Engineer: Which surface does this minibinder cover on the START domain-containing protein from Colletotrichum?

The target is: MFHGLLTHALLAALTLASHVDAARVLIGYRVVDEREAAIINRMKRIFRDPDYDVWAEFRGGAQTGLGVYLSGRLDAWHSTSDNWQCYVEADEARLDATPKVWIPKWLPTRPGAKRIELWNSQEGDIQNYVASQLKPGEDKHNALRLSYISLMEPNEQLLIPTSMAQNNALDFYAKCFKTLEEVRQHHSGTVNYDSWTKQRGRKAGRKDP

The 76-residue starting binder is: MKVDYKKLKRLIKELMKLYKKLKKLGKKIKKMFDNGKSYEENSPEFKKYFKLERKVMKLFFKVLREIKRQIRQLNQ

Folding the sequences together gives this model.
Amino acid sequence: MFHGLLTHALLAALTLASHVDAARVLIGYRVVDEREAAIINRMKRIFRDPDYDVWAEFRGGAQTGLGVYLSGRLDAWHSTSDNWQCYVEADEARLDATPKVWIPKWLPTRPGAKRIELWNSQEGDIQNYVASQLKPGEDKHNALRLSYISLMEPNEQLLIPTSMAQNNALDFYAKCFKTLEEVRQHHSGTVNYDSWTKQRGRKAGRKDP
Amino acid sequence: MKVDYKKLKRLIKELMKLYKKLKKLGKKIKKMFDNGKSYEENSPEFKKYFKLERKVMKLFFKVLREIKRQIRQLNQ
């Protein structure tokens, strides 16, 4: 009889246990309705129902494109008792390997040229800007987008494009609670997006011509 | 006709009424911000805006669900 069979199985189990979860880091916070919170808590990750992209287009577009928006600061948006408060984490190694593109309010143009606003433009226009800021071989569909939050500068936000959210590209973890106080038991810090690797684009907002 | 146009028309009309109110409140907040007020200083107006936006969003999804429901019935 293989005398180590039970021992090898036990050692294999211990080895598998030592390969538990890669390190995750906080990437932002999100305020959601109860339906989305229930889905997020069940899936343990961010969720993007494509109908929210239809909603975003109905309301006149999204500031930096279609996807899941996270604030860098926990209480960046006001909420009501009907809202749920979430924190979101991403796999650190995957995050570090992923390009991040700052989306300025205005396209860079020559002095004297008519200014063209990027914020709230069509998804295709924002994608074109993202692609223009990426290095050869980088994919605009696998780049995160950063910006100031319109009308709430200097607060910052992260957009996870719809495809990355649907594909769980960064092995996201998310958890939602009814109150800010419950979130604070897990995370309360403001994400320092400026410290992230592979940043592209121009960090500019409303007052930067 | 198999499609309940009366129900959809009513829901869409209500949605557009609320959406117009949301746009007006959004313009007011933008004007206040342009006058130098911060997000925190505008908290009461932002609270009104988010409350109304949630109402508009709930109604929008109600309309969207009704459209999807009626499309499914046409395919039967």
């Amino acid at each position: 009889m293989f005398h180590g069979l039970l021992t090898h199985a036990l050692l294999a189990a211990l080895t598998l246990a030592s390969h538990v979860d890669a390190a995750r880091v906080l990437i932002g916070y999100r305020v959601v309705d109860e339906r989305e919170a229930a889905i997020i808590n069940r899936m343990k990750r961010i969720f993007r129902d494509p109908d929210y992209d239809v909603w975003a287009e109905f309301r006149g577009g999204a500031q930096t494109g279609l996807g899941v928006y996270l604030s860098g600061r926990l209480d960046a948006w006001h909420s009501t008792s009907d809202n749920w408060q979430c924190y979101v984490e991403a796999d650190e190694a995957r995050l570090d390997a992923t390009p991040k593109v700052w989306i300025p309010k205005w396209l860079p143009t020559r002095p004297g040229a008519k200014r063209i606003e990027l914020w709230n433009s069509q998804e295709g226009d924002i994608q074109n800007y993202v692609a223009s800021q990426l290095k050869p071989g980088e994919d605009k569909h696998n780049a995160l987008r950063l910006s100031y939050i319109s009308l709430m500068e200097p607060n910052e936000q992260l957009l996870i494009p719809t495809s990355m959210a649907q594909n769980n590209a960064l092995d996201f973890y998310a958890k939602c609670f009814k109150t800010l106080e419950e979130v604070r038991q897990h995370h309360s810090g403001t994400v320092n997006y400026d410290s992230w690797t592979k940043q592209r684009g121009r960090k500019a907002g409303r007052k930067d011509p | 006709m198999k499609v309940d146009y009366k129900k959809l028309k009513r829901l869409i009309k209500e949605l557009m009424k609320l959406y117009k109110k949301l746009k007006k409140l959004g313009k007011k907040i933008k004007k206040m911000f342009d006058n130098g007020k911060s997000y925190e200083e505008n908290s009461p107006e932002f609270k009104k805006y988010f409350k109304l936006e949630r109402k508009v969003m709930k109604l929008f999804f109600k309309v969207l669900r009704e459209i999807k429901r009626q499309i499914r019935q046409l395919n039967q």

Analyst: Its two helices cover a target helix bearing Asp51, Tyr52, Val54, Trp55, Phe58 and Arg59, a largely aromatic patch between opposite charges. They also reach the target's His78, Leu151 and Arg206. Every structure and binding outcome here comes from computation, not measurement.

Engineer: The first step is p.Phe61Leu. The binder's Phe61, in helix 2, rests against the target's Asp51, Tyr52 and Trp55. What happens?

Analyst: The prediction is about level, so the starting design remains the current lead. Leucine keeps Asp51 and Tyr52 but misses Trp55. New contacts from neighboring binder residues may compensate.

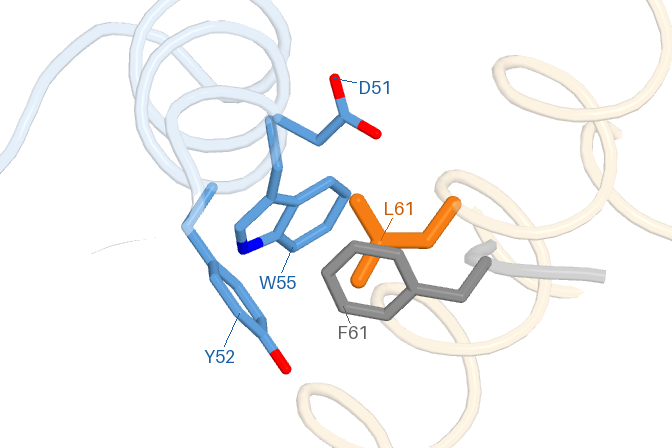
The edit p.Phe61Leu, with the old side chain gray, the new one orange and target Asp51, Tyr52 and Trp55 blue. In every panel, a dashed line is a polar contact in that particular model; the text counts only contacts that most of the models share.

Engineer: What about p.Glu53Asp + p.Lys68Asn? These helix 2 residues form salt bridges with target Arg59 and Asp51, respectively.

Analyst: That is a predicted loss. Asp53 keeps its bridge, while Asn68 has no lasting contact. Losing the charge pair with Asp51 is a plausible cause, though neither edit is isolated.

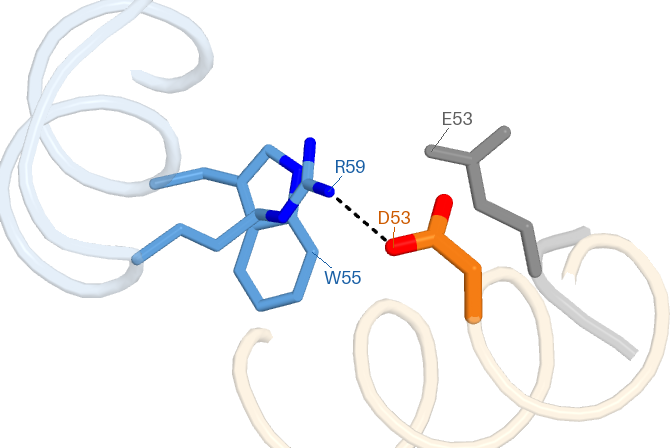
The edit p.Glu53Asp beside target Trp55 and Arg59.

Engineer: And p.Phe61Tyr + p.Lys68Arg, changing the ring against target Tyr52 and Trp55 and the lysine paired with target Asp51?

Analyst: It scores below the current lead. Both new residues keep the same partners, so the contacts don't explain the drop.

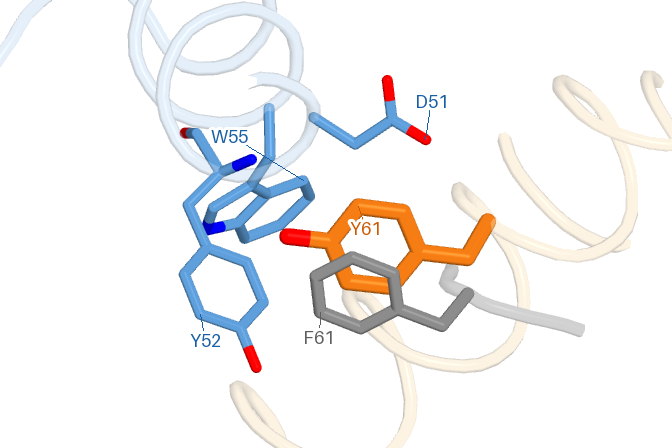
The edit p.Phe61Tyr with target Asp51, Tyr52 and Trp55.

Engineer: In binder helix 1, Tyr19 lies against target Phe58 and Arg59 and hydrogen-bonds to Arg59's backbone. How does p.Tyr19Arg fare?

Analyst: It comes out ahead in the prediction and becomes the current lead. Arginine still touches Phe58 and now hydrogen-bonds to that residue's backbone. A flexible, positive side chain probably suits the end of this target helix, where backbone carbonyls tend to be exposed.

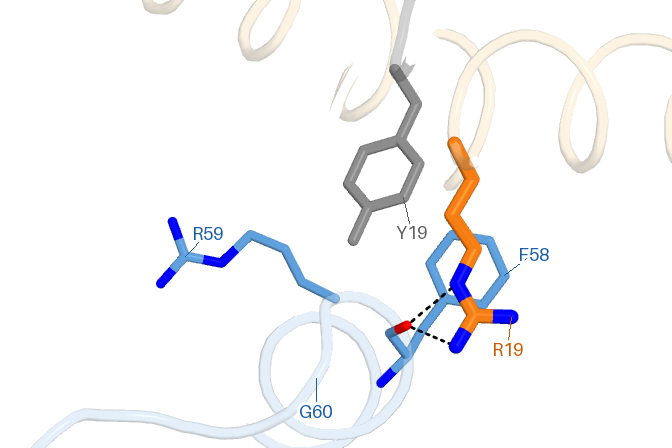
The edit p.Tyr19Arg near target Phe58, Arg59 and Gly60.

Engineer: Next is p.Glu53Tyr + p.Met57Glu. The binder's Glu53 pairs with target Arg59, and its Met57 leans on target Trp55.

Analyst: The pair is predicted to be harmless, with no gain to carry forward. Tyr53 touches and hydrogen-bonds to Trp55 and Arg59, perhaps making up for the salt bridge. Glu57 stays against Trp55.

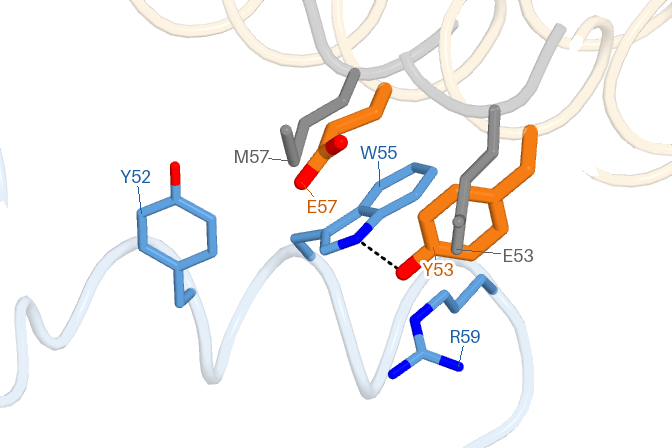
The edits p.Glu53Tyr + p.Met57Glu with target Tyr52, Trp55 and Arg59.

Engineer: What does p.Glu53Gln + p.Leu64Ala do? It changes that same glutamate and a helix 2 leucine touching target Asp51.

Analyst: It brings a large predicted loss. Gln53 only grazes target Trp55 and Arg59, and Ala64 has no stable contact. The previous step gives up the salt bridge without harm, so reduced packing at either position may matter more than charge.

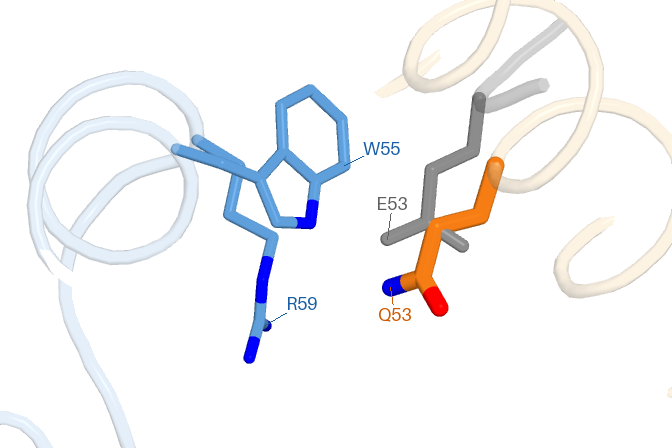
The edit p.Glu53Gln beside target Trp55 and Arg59.

Engineer: Consider p.Phe50Leu + p.Phe61Asn. Binder Phe50 meets target His78, while binder Phe61 covers target Asp51, Tyr52 and Trp55.

Analyst: The predicted effect is strongly negative. Leu50 still reaches His78, but Asn61 loses hold of the patch. A small polar group likely cannot replace a hydrophobic one there, although the other edit may contribute.

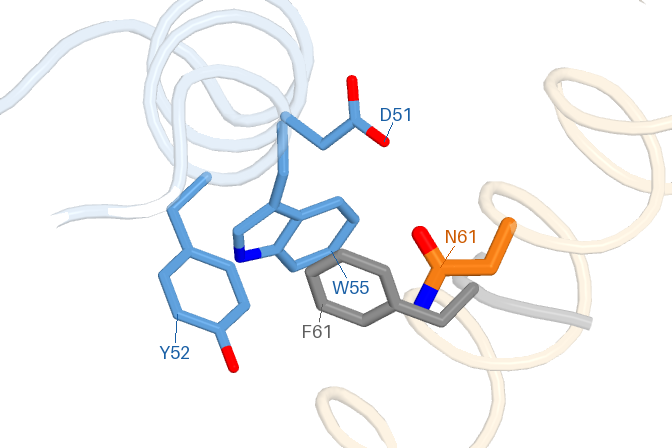
The edit p.Phe61Asn with target Asp51, Tyr52 and Trp55.

Engineer: How about p.Arg19Asp + p.Lys23Tyr in helix 1? Arg19 bonds to the backbone of target Phe58, and Lys23 just brushes target Arg59.

Analyst: It comes out behind in the prediction. Asp19 touches Phe58 and gains a salt bridge to Arg59 but lacks the backbone bond, and Tyr23 finds no steady partner. That bond may be worth more than the new bridge, though the paired edits leave this uncertain.

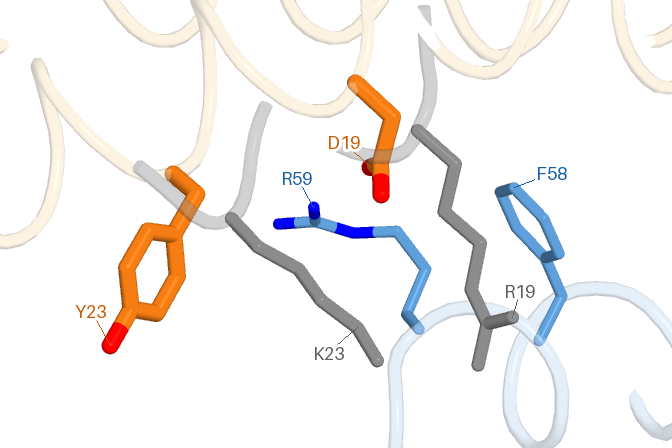
The edits p.Arg19Asp + p.Lys23Tyr near target Phe58 and Arg59.

Engineer: Further along helix 1, Phe33 touches target Leu151 and has a backbone hydrogen bond with target Arg206. What comes of p.Phe33Tyr?

Analyst: It scores about the same, and the current lead stands. Tyrosine lies against Leu151 and Arg206, suggesting that either ring can cover these loop residues.

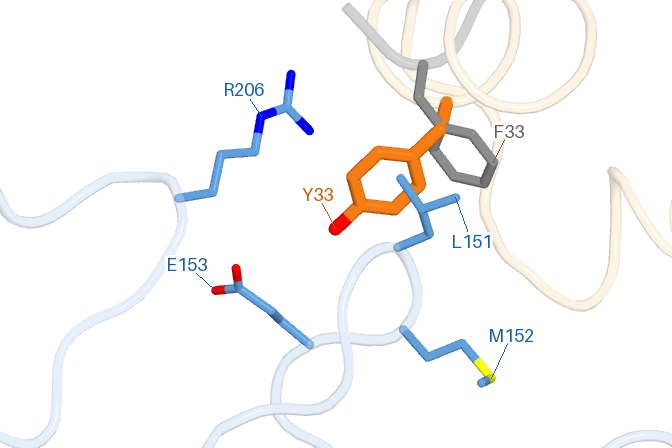
The edit p.Phe33Tyr among target Leu151, Met152, Glu153 and Arg206.

Engineer: And p.Tyr49Phe + p.Phe60Ser in helix 2? Tyr49 skims target Arg59, while Phe60 nestles against target Val54, Trp55 and Phe58.

Analyst: This scores far below the current lead, and the binder can't be placed reliably. Removing a large ring from the hydrophobic patch is the likelier cause, but this step doesn't separate the edits.

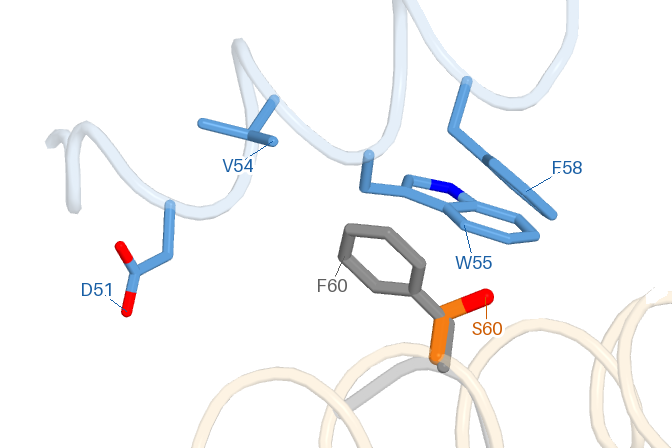
The edit p.Phe60Ser, laid onto the earlier design's pose, with target Asp51, Val54, Trp55 and Phe58.

Engineer: What about p.Met57Glu alone, replacing the methionine against target Trp55?

Analyst: The predicted effect is neutral, so it isn't kept. Glutamate still touches Trp55, presumably through its carbon stem. Salt bridges appear from binder Lys30 to target Glu117 and binder Asp34 to target Lys105, without evident benefit.

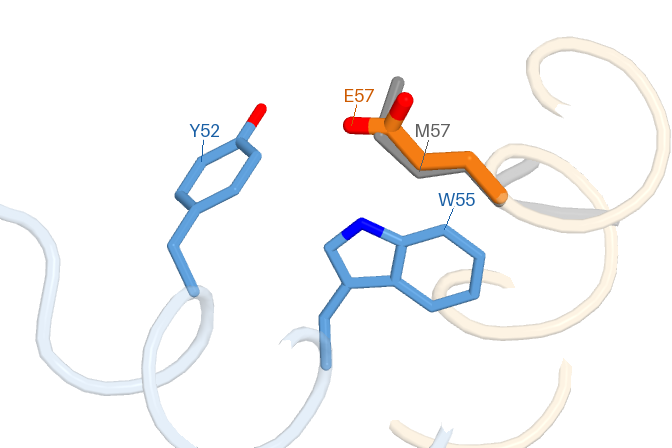
The edit p.Met57Glu beside target Tyr52 and Trp55.

Engineer: Take p.Leu15Asp + p.Asp34Leu in helix 1. Leu15 rests on target Phe58, and Asp34 has only a glancing contact with target Arg206.

Analyst: The pair is predicted to be very harmful, leaving no dependable picture of the complex. Putting a charge against Phe58's ring could be costly, though the change at binder position 34 may share the blame.

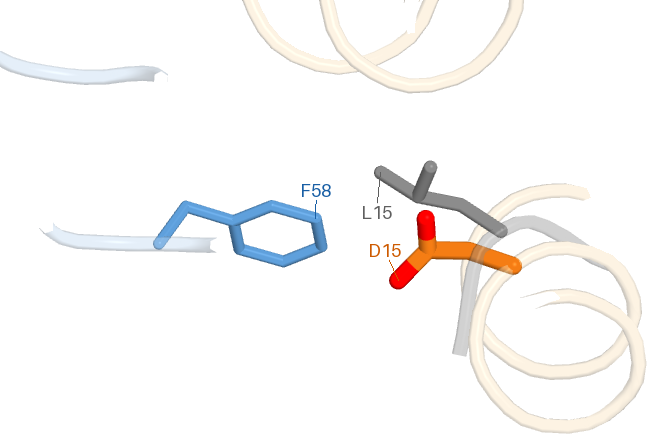
The edit p.Leu15Asp with target Phe58.

Engineer: What happens with p.Phe33Tyr + p.Phe50Met? The first phenylalanine meets target Leu151 and Arg206, the second target His78.

Analyst: A predicted gain makes this the current lead. Tyr33 touches target Leu151, Glu153 and Arg206, hydrogen-bonds to Glu153 and keeps the backbone bond with Arg206. Met50 has no persistent contact. Binder Ile29 reaches Leu151, and the bridges from binder Lys30 and Asp34 appear again. Since p.Phe33Tyr alone is neutral, releasing His78 may let the binder settle against these loops, but p.Phe50Met has no separate test.

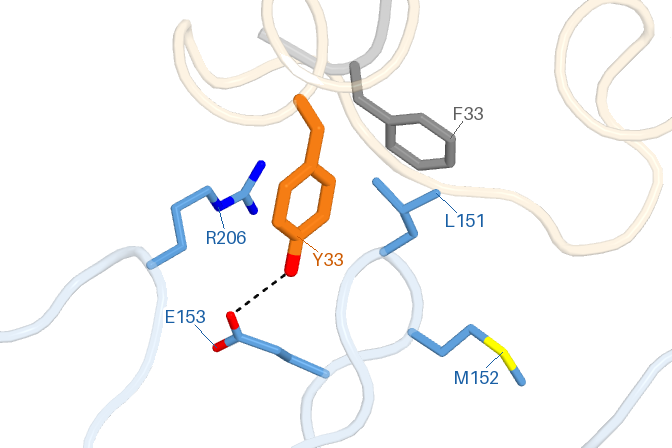
The edit p.Phe33Tyr with target Leu151, Met152, Glu153 and Arg206.

Engineer: How does p.Arg19Lys compare, given the arginine's hydrogen bond to the backbone of target Phe58?

Analyst: The prediction hardly moves, so arginine stays. Lysine keeps both that bond and the contact with Phe58, consistent with a preference for a long, positive hydrogen-bond donor.

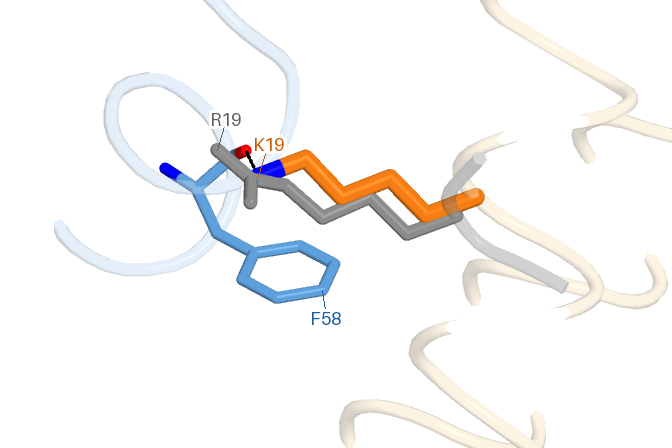
The edit p.Arg19Lys beside target Phe58.

Engineer: And p.Lys6Gly? This lysine, early in helix 1, has no regular contact with the target.

Analyst: It is predicted to be harmless, and the current lead is unchanged. Glycine makes no contact either. It can destabilize helices, but this position is probably too remote to affect the interface.

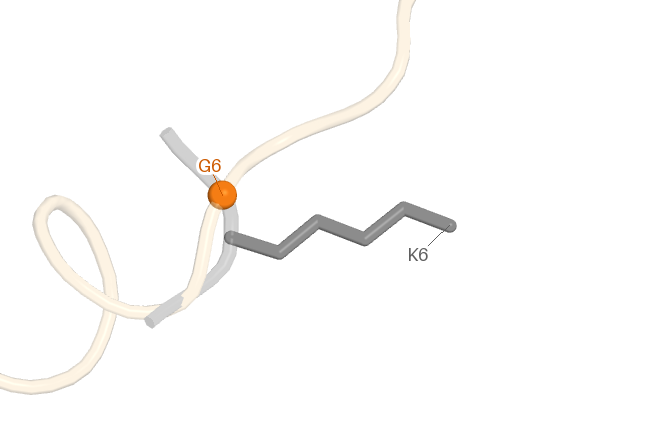
The edit p.Lys6Gly, with no target residue close enough to draw.

Engineer: Which design is best overall?

Analyst: The one carrying p.Tyr19Arg + p.Phe33Tyr + p.Phe50Met, which scores above the start and has a confidently predicted interface.

Its sequence is: MKVDYKKLKRLIKELMKLRKKLKKLGKKIKKMYDNGKSYEENSPEFKKYMKLERKVMKLFFKVLREIKRQIRQLNQ

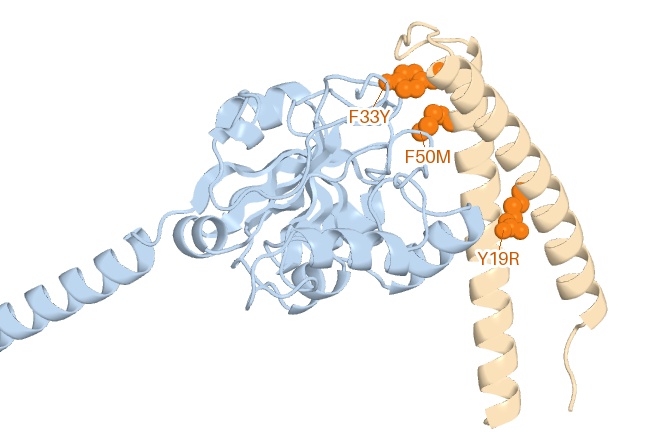
The whole final complex, with the target pale blue, the binder pale orange and side chains that differ from the start as orange spheres.

Engineer: What does this target want from a binder?

Analyst: The predictions favor hydrophobic cover over the target helix from Asp51 to Phe58, supplied by binder Leu15, Met16, Val56, Phe60, Phe61 and Leu64. Leucine also serves at 61, and 57 accepts methionine or glutamate.

Around that core, they favor arginine or lysine at binder position 19 for the backbone of target Phe58, and a partner for target Arg59 at 53, either glutamate or, as seen alongside Glu57, tyrosine. Binder Lys68 pairs with target Asp51, and both steps replacing it fall behind. At the target's Leu151 and Glu153, they favor binder Tyr33 combined with Met50.

They argue against small or polar replacements at binder positions 15, 60, 61 and 64, and against aspartate at 19, although each of those warnings rests on paired edits.